The target is a FAS1-like dehydratase domain-containing protein from Actinomycetota.

Target sequence: MTEIDFAQYIGQTTSKGVVTIERATVTAFAAAVLDSSKVYRNLDVAVAEGFANIPTPPTYFFSAAQSYGQWEEEQPKSERGATNPMAEVMGSLMATGGMILHGEQEFTYHRAVVVGEKLRQEGIVRDIYQKEKGDRTMTFVVIETTYTDSSDEVAVTTVMNLLHRS

Starting minibinder sequence: DEFRILIRIDIEIVRDENGKLRPDVELEITIEGSPETLEKYKVFFESLGRQAQVLWEYNADIQ

Folding the sequences together gives this model.
């Protein structure tokens, strides 16, 4: 059995980037999750509801913020080519077989986020731990991601708990 | 006007009475915030319910 020292990854950066919240992307995401609310499609409606602009849907930071609005020329250059601890951890786990599951995701909104914002994104490995269940090893990878505005204030913090079952 | 959304998906692979493996999926959504904040953003949380339902229905369709 291969022994992997996961403690070395704790505290390491999993991602660093800059994401721009764009109107078309917000509208497309709302359509993809079958949300027809006009707040995501009509600025006057969003303003009437108290937002400064069209807001991100509550679940936007589950996946869309990491997939859209990351323009190459805006990303930090010093992080290019660095080893990604997530690739190493997940690669090592999948080499043993098994499956990856999503277990839990938390979104802490320190305030609403709206179209036009540009946020600095940083993800870190918060924890990796294992539990034995029968003949199977359960590995939990906990990733914390912060989205920080130009005033150095965190707008959104997410925590994702990924599970690998051997 | 801080608020928190926790979405928890618990997936257990269980054996039915015939010994076949099937997923047992449980979805929990918790929203925390002051009553004033929750009222201020009520449209936001109406949208949350619909979005969470769609995003997590794929787990229910595994069955």
């Amino acid at each position: 059995m291969t022994e992997i020292d996961f403690a070395q990854y704790i505290g390491q950066t999993t991602s660093k980037g800059v994401v721009t919240i764009e109107r078309a992307t917000v509208t497309a995401f709302a359509a993809a999750v079958l949300d027809s609310s006009k707040v995501y499609r009509n600025l006057d409606v969003a303003v009437a509801e108290g937002f400064a602009n069209i807001p991100t849907p509550p679940t936007y930071f589950f996946s869309a913020a990491q997939s859209y609005g990351q323009w190459e020329e805006e990303q930090p250059k010093s992080e290019r080519g660095a080893t990604n601890p997530m690739a190493e951890v997940m690669g090592s786990l999948m080499a043993t077989g098994g499956m990856i599951l999503h277990g839990e995701q938390e979104f802490t909104y320190h305030r609403a986020v709206v179209v036009g914002e540009k946020l600095r994104q940083e993800g870190i490995v918060r924890d990796i731990y294992q539990k034995e269940k029968g003949d199977r090893t359960m590995t939990f990878v906990v990733i914390e991601t912060t989205y920080t505005d130009s005033s150095d204030e965190v707008a959104v913090t997410t925590v994702m708990n990924l599970l690998h079952r051997s | 006007d801080e608020f928190r959304i926790l979405i928890r998906i618990d997936i257990e692979i269980v054996r039915d009475e015939n010994g076949k493996l099937r997923p047992d999926v449980e979805l929990e959504i918790t929203i925390e915030g002051s009553p004033e904040t929750l009222e201020k953003y009520k449209v936001f949380f109406e949208s949350l319910g619909r979005q969470a339902q769609v995003l997590w229905e794929y787990n229910a369709d595994i069955q």

All structures and outcomes described here come from computational prediction, and none has been measured.

The first mutant changes binder Leu55 to Trp, with no predicted effect on binding. From the binder's helix, leucine rests against target Val33 and Thr59, whereas the larger indole lies against target Phe62. One contact surface appears to replace another, and the starting design remains the running best.

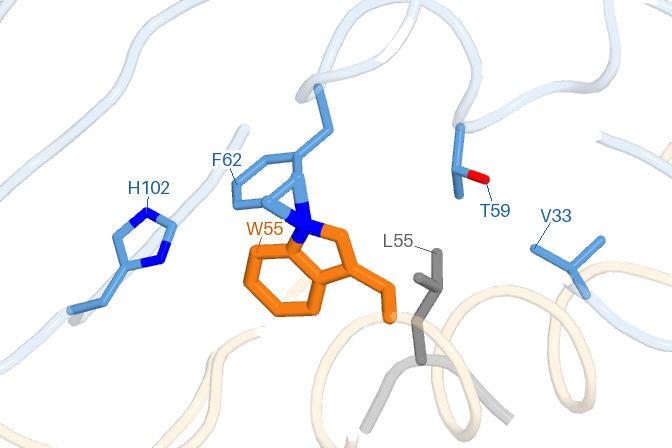
Leu55 to Trp near target Val33, Thr59, Phe62 and His102, with the old side chain gray, the new one orange and target residues blue. These views use one predicted model apiece and draw its polar contacts as dashes; the text goes by what most predictions agree on, which may be fewer bonds.

Changing Phe3 to Tyr, Leu6 to Arg and Tyr41 to Phe together is expected to leave binding about the same. Tyr3 keeps its backbone hydrogen bond and packing with target Tyr109. Arg6 forms salt bridges with target Glu104 and Glu106, where leucine only packed, while Phe41 keeps target Phe51 but loses Ala112. Despite the complementary charges, the set brings no net gain and is dropped.

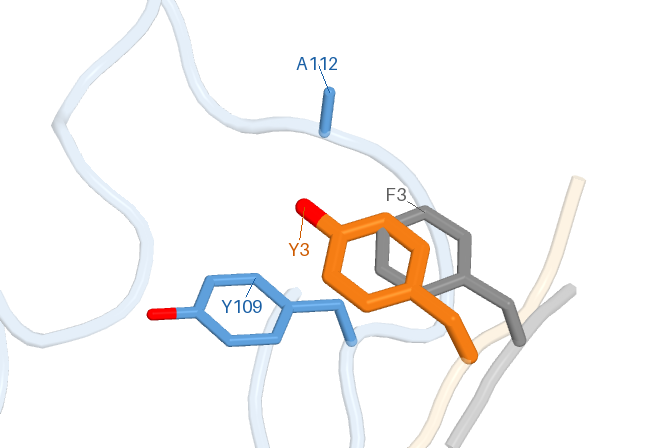
Phe3 to Tyr, one edit of the three, beside target Tyr109 and Ala112.

On its own, Phe3 to Tyr is predicted neither to strengthen nor to weaken binding. Either ring lies against target Tyr109, and the backbone hydrogen bond persists, so the added hydroxyl seems to contribute little. The binder keeps Phe3.

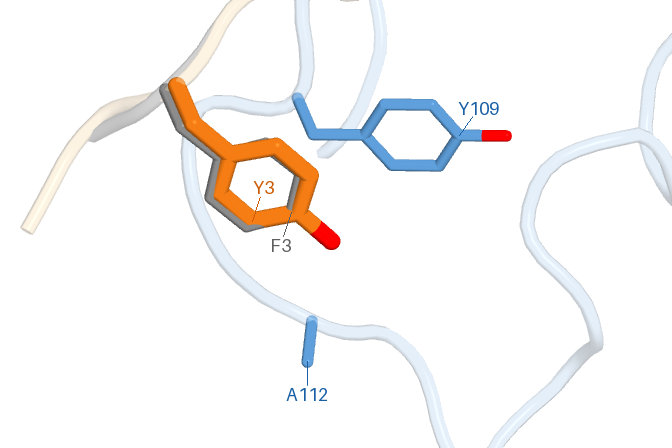
Phe3 to Tyr alone, with target Tyr109 and Ala112.

The combination of Phe3 to Ala, Tyr41 to Glu and Val43 to Ile is expected to hurt binding. In the running best, Phe3 covers target Tyr109, Tyr41 meets target Phe51 and Ala112, and Val43 meets target Val39 and Glu49. The mutant cannot be placed reliably, so its contacts are unknown. Removing aromatic rings from largely nonpolar partners is a plausible cause, but no single edit can be blamed, and none is kept.

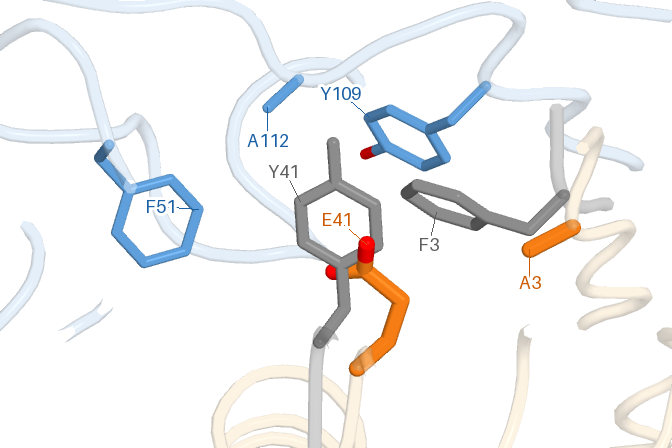
Phe3 to Ala and Tyr41 to Glu, with target Phe51, Tyr109 and Ala112.

Ile5 to Lys, in the binder's first strand, is predicted to weaken binding. Isoleucine pairs its backbone with target Phe107 and sets its side chain against that ring and target Tyr109. The mutant's position on the target is uncertain, but a charged amine would probably be costly to bury in this hydrophobic setting. Ile5 stays.

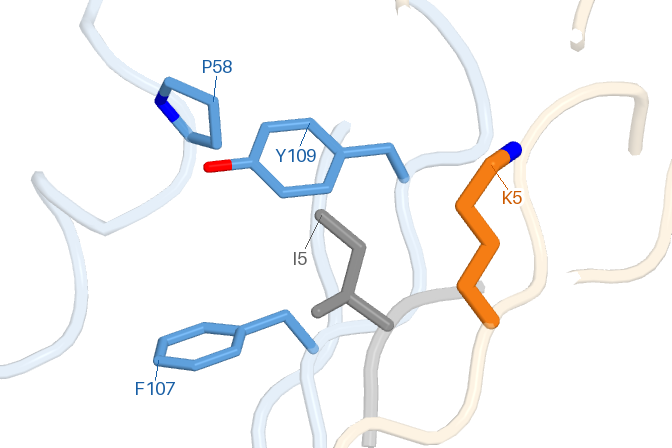
Ile5 to Lys, laid onto the earlier design's pose, with target Pro58, Phe107 and Tyr109.

With Val54 to Thr, predicted binding holds level. Threonine is close to valine in shape, keeps the packing against target Val33 and Leu34, and adds a hydrogen bond to the Val33 backbone. That bond may merely repay the cost of taking a hydroxyl out of water. The edit is not retained.

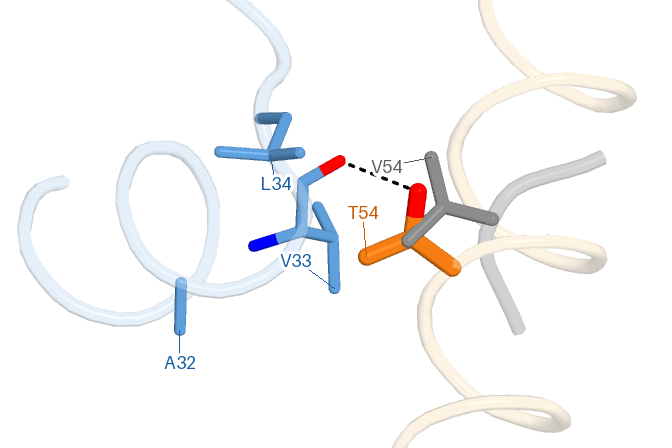
Val54 to Thr beside target Ala32, Val33 and Leu34.

Leu55 to Ala is expected to make no real difference to binding. Alanine gives up leucine's contacts with target Val33 and Thr59 and finds no lasting replacement. Since both a larger and a smaller residue are tolerated, this side chain seems to carry little of the starting interface. Leucine remains.

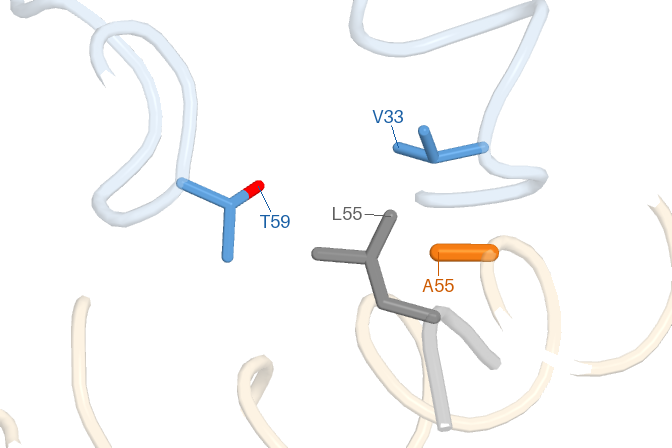
Leu55 to Ala, with target Val33 and Thr59.

A mutant carrying Val43 to His, Ser47 to Tyr and Leu48 to Trp is predicted to bind more weakly. Beforehand, Val43 touches target Val39 and Glu49, Ser47 hydrogen-bonds to target Asp35 and Tyr40, and Leu48 sits against target Pro58. No dependable arrangement emerges afterwards. All three replacements are larger and may together crowd the helix away from the target, so the running best stands without them.

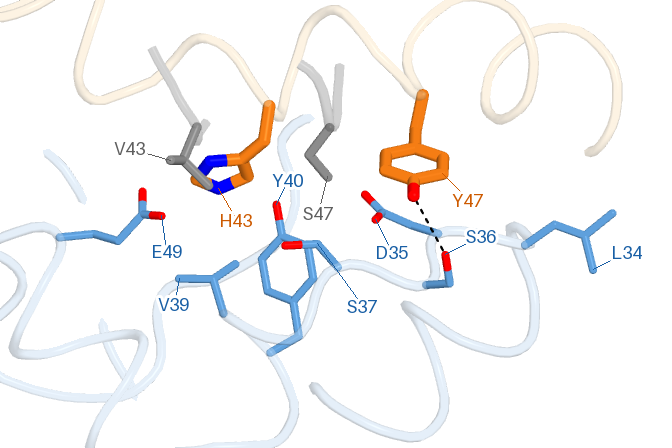
Val43 to His and Ser47 to Tyr among target residues including Asp35, Val39, Tyr40 and Glu49.

Val43 to Tyr leaves the expected binding much as it was. The valine contacts with target Val39 and Glu49 disappear, and tyrosine only grazes target Ser37. Position 43 therefore seems able to accept bulk without profiting from it, and valine is retained.

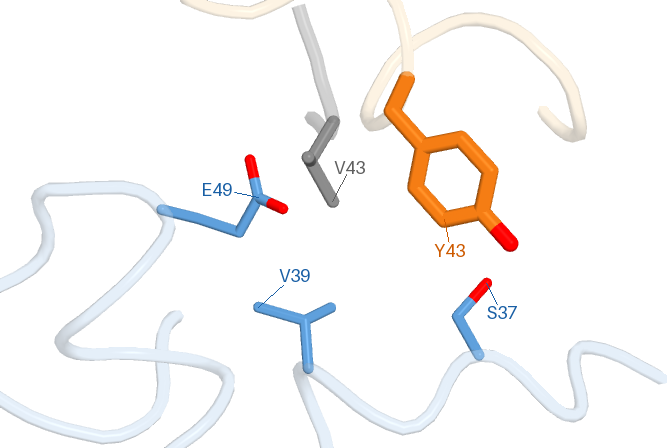
Val43 to Tyr near target Ser37, Val39 and Glu49.

Phe44 to Leu is predicted to strengthen binding greatly. Phenylalanine contacts target Phe51, Pro57, Pro58 and Tyr109; leucine keeps Phe51 and Pro58 and exchanges the others for Tyr40 and Pro55. The smaller, branched side chain may let the helix settle better into this hydrophobic patch. Farther away, binder Trp56 gains hydrogen bonds to the backbone of target His102 and Gly103, although binder Ile9 loses its backbone bond to Gly103 and binder Ser47 its bond to target Asp35. This mutant becomes the running best.

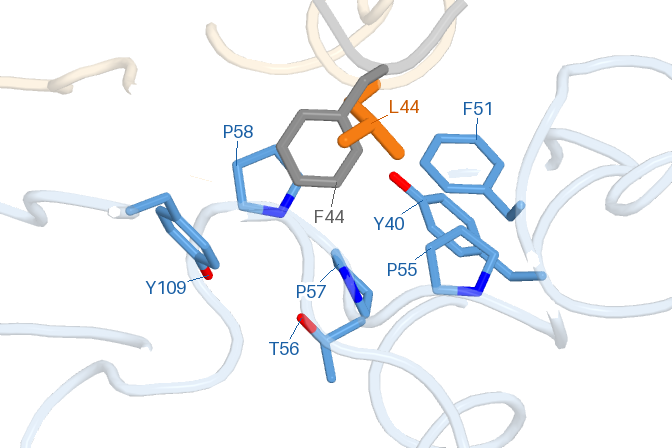
Phe44 to Leu, with target Tyr40, Phe51, Pro55, Pro57, Pro58 and Tyr109.

On that background, Ile9 to Ala is expected to help binding by a wide margin. Isoleucine now only leans on target Gly103, whereas alanine restores the hydrogen bond between the two backbones. Isoleucine made that bond in the starting design, so its bulk probably becomes an obstacle only in the arrangement adopted with Leu44. Binder Gln51 also regains contact with target Pro58, while Trp56 gives up its bond to target Gly103. Ala9 joins Leu44 in the running best.

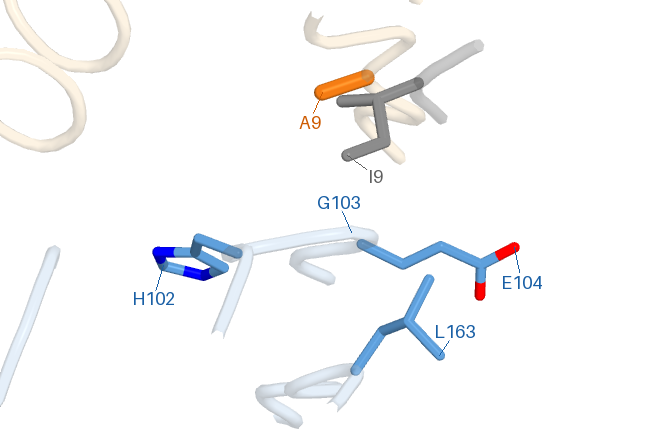
Ile9 to Ala beside target His102, Gly103, Glu104 and Leu163.

Together, Arg8 to Lys, Ile13 to Met and Tyr58 to Arg are predicted to strengthen binding. Lys8 stays against target Glu104 but lacks arginine's salt bridge, and Met13 touches target Met99 as isoleucine did. Arg58 hydrogen-bonds to the backbone of target Ala32, where tyrosine had no consistent partner. In the binder's tail, Ala60 and Ile62 gain backbone pairing with target His102 and Ile100, respectively. Better anchoring of this end may explain the gain, though the edits' shares cannot be separated. All three are carried forward.

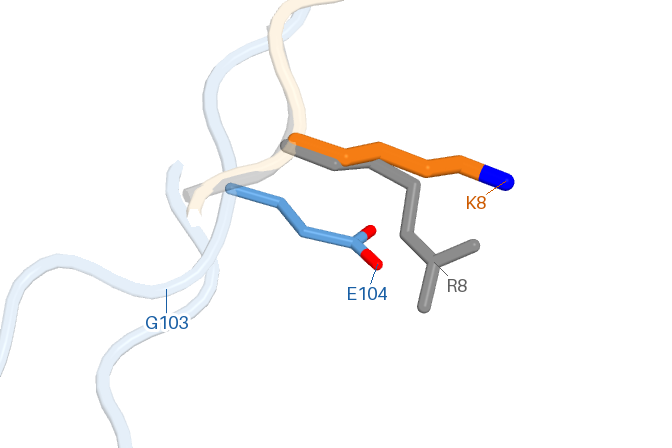
Arg8 to Lys, with target Gly103 and Glu104.

The next mutant combines Leu44 to Met, Ala52 to Gln and Asn59 to His, and the edits are expected to hurt binding severely. Met44 keeps target Phe51 and reaches Pro58 but loses Tyr40 and Pro55. Gln52 hydrogen-bonds to target Thr59, which alanine scarcely reached, while its neighbour Gln51 loses its bond to the Thr59 backbone and its contact with target Pro58. His59 meets target Phe62 as asparagine did. The helix may be seated less well, but the responsible edit is unclear, and the set is discarded.

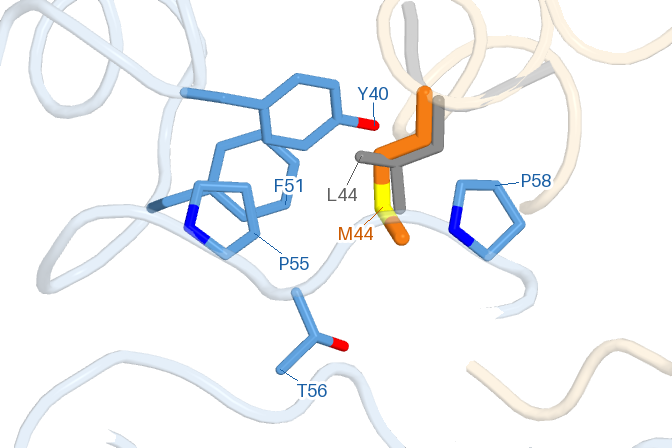
Leu44 to Met among target Tyr40, Phe51, Pro55, Thr56 and Pro58.

For Asn59 to Phe, the prediction is essentially unchanged binding. Both side chains lie against target Phe62, and offering that ring an aromatic partner from the binder's loop brings no evident advantage. Asn59 is kept.

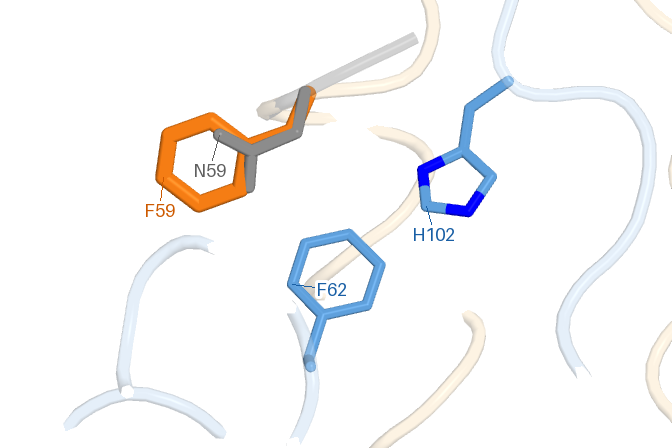
Asn59 to Phe near target Phe62 and His102.

Arg4 to Tyr, Leu44 to Ser and Ile62 to Leu are jointly predicted to weaken binding. Tyr4 still touches target Glu106 but loses the salt bridge to it and the hydrogen bond to target Thr108. Leu62 preserves backbone pairing with target Ile100 while losing contact with His102. Small, polar Ser44 no longer holds any stable contact with the target. Vacating that hydrophobic patch is a likely cost, although this mutant does not isolate it. The running best is unchanged.

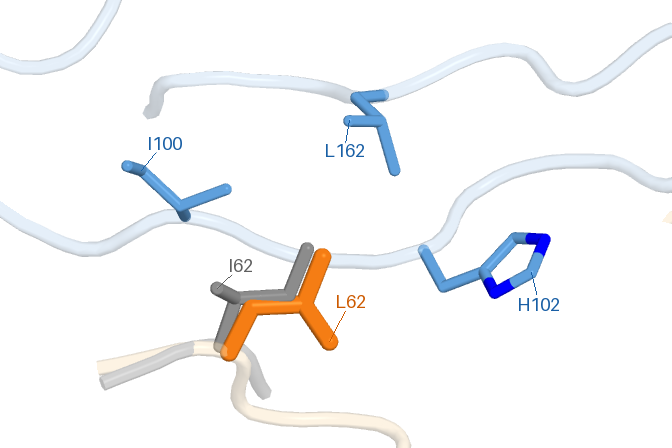
Ile62 to Leu, with target Ile100, His102 and Leu162.

When Arg4 to Met, Gln51 to Tyr and Val54 to Lys are combined, predicted binding weakens sharply. Met4 cannot form the salt bridge with target Glu106, and Lys54 keeps target Val33 but loses Leu34. Tyr51 spreads over a broader surface, including target Phe29, Ala30 and Pro57, and still bonds to Asp35, yet it lacks glutamine's hydrogen bonds to target Thr59. New hydrogen bonds from the binder's strand to target Leu101 and His102 apparently fail to offset the combined losses. None of these edits is adopted.

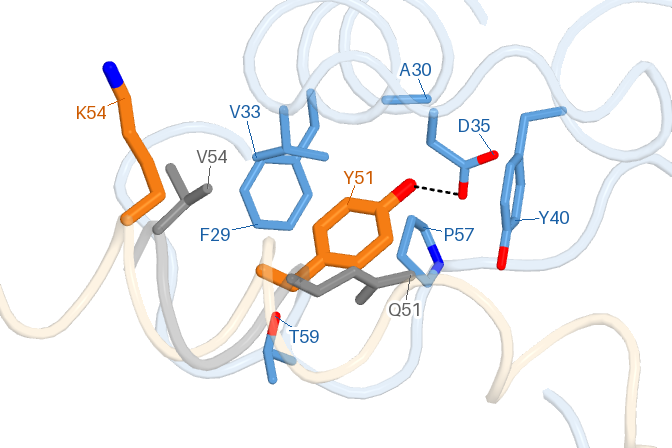
Gln51 to Tyr and Val54 to Lys, with target residues including Phe29, Val33, Asp35 and Thr59.

Gln51 to Glu is expected neither to help nor to hurt binding. Glutamate has nearly the shape of glutamine and keeps the hydrogen bonds to the side chain and backbone of target Thr59. It loses the bond to target Asp35 and brings a like charge close to it, with no apparent net penalty. This suggests that fit and bonding at Thr59 matter more than the link to Asp35. Gln51 stays.

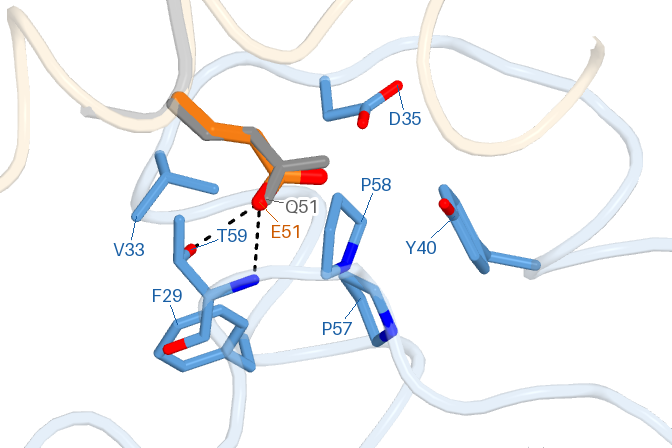
Gln51 to Glu among target residues including Val33, Asp35, Pro58 and Thr59.

Changing Arg4 to Ser has no appreciable effect on predicted binding. Serine touches target Thr108 but makes neither arginine's hydrogen bond to it nor the salt bridge with target Glu106. Those interactions seem dispensable, so their loss alone is unlikely to explain the poorer mutants containing Tyr4 or Met4. Arg4 is retained.

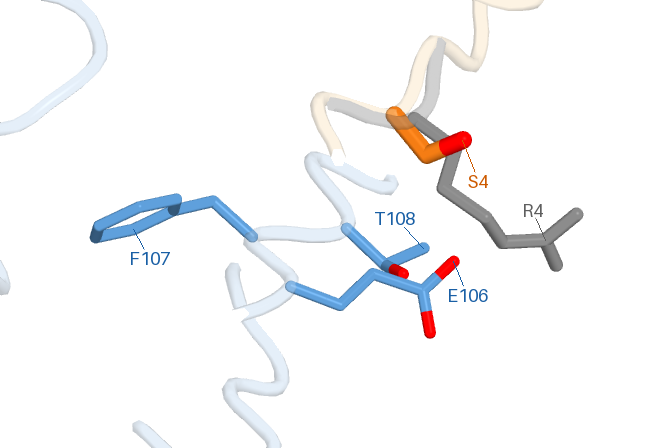
Arg4 to Ser beside target Glu106, Phe107 and Thr108.

The best design overall carries Arg8 to Lys, Ile9 to Ala, Ile13 to Met, Phe44 to Leu and Tyr58 to Arg. It is predicted to bind far more strongly than the starting design, and its interface is modelled with confidence.

Final sequence: DEFRILIKADIEMVRDENGKLRPDVELEITIEGSPETLEKYKVLFESLGRQAQVLWERNADIQ

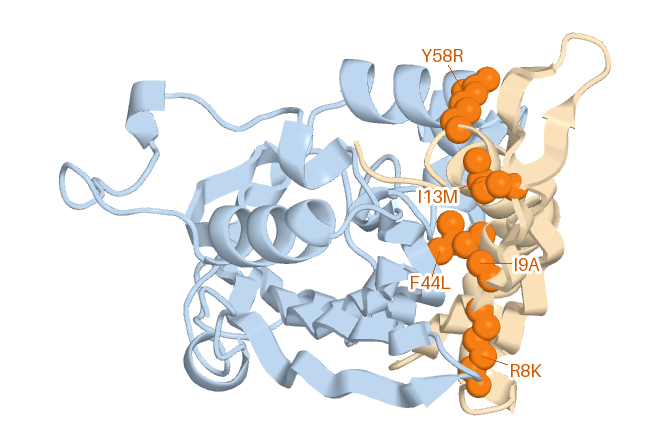
The whole final complex, with the target pale blue, the binder pale orange and side chains that differ from the start as orange spheres.

Against this target, the predictions favor a binder that combines backbone pairing with a closely fitted helix. Binder positions 3, 5, 7 and 9 pair with target Tyr109, Phe107, Gln105 and Gly103, and tail positions 60 and 62 pair with target His102 and Ile100. The binder's strand is suited by an aromatic ring at 3, a hydrophobic side chain at 5 and, alongside Leu44, a small residue at 9. On its helix, the predictions favor leucine at 44 against target Tyr40, Phe51 and Pro55, and glutamine or glutamate at 51 to hydrogen-bond with target Thr59. Arginine at 58 reaches the target backbone, though its benefit is seen only as part of a group.

Binder positions 4, 43, 54, 55 and 59 tolerate the single edits tried, and an added salt bridge or hydrogen bond does not by itself ensure stronger predicted binding. Lysine at 5 is the clearest thing to avoid. The combined mutants also caution, less specifically, against removing the rings at 3 and 41, placing methionine or serine at 44, and crowding 47, 48 or 51 with large aromatic side chains.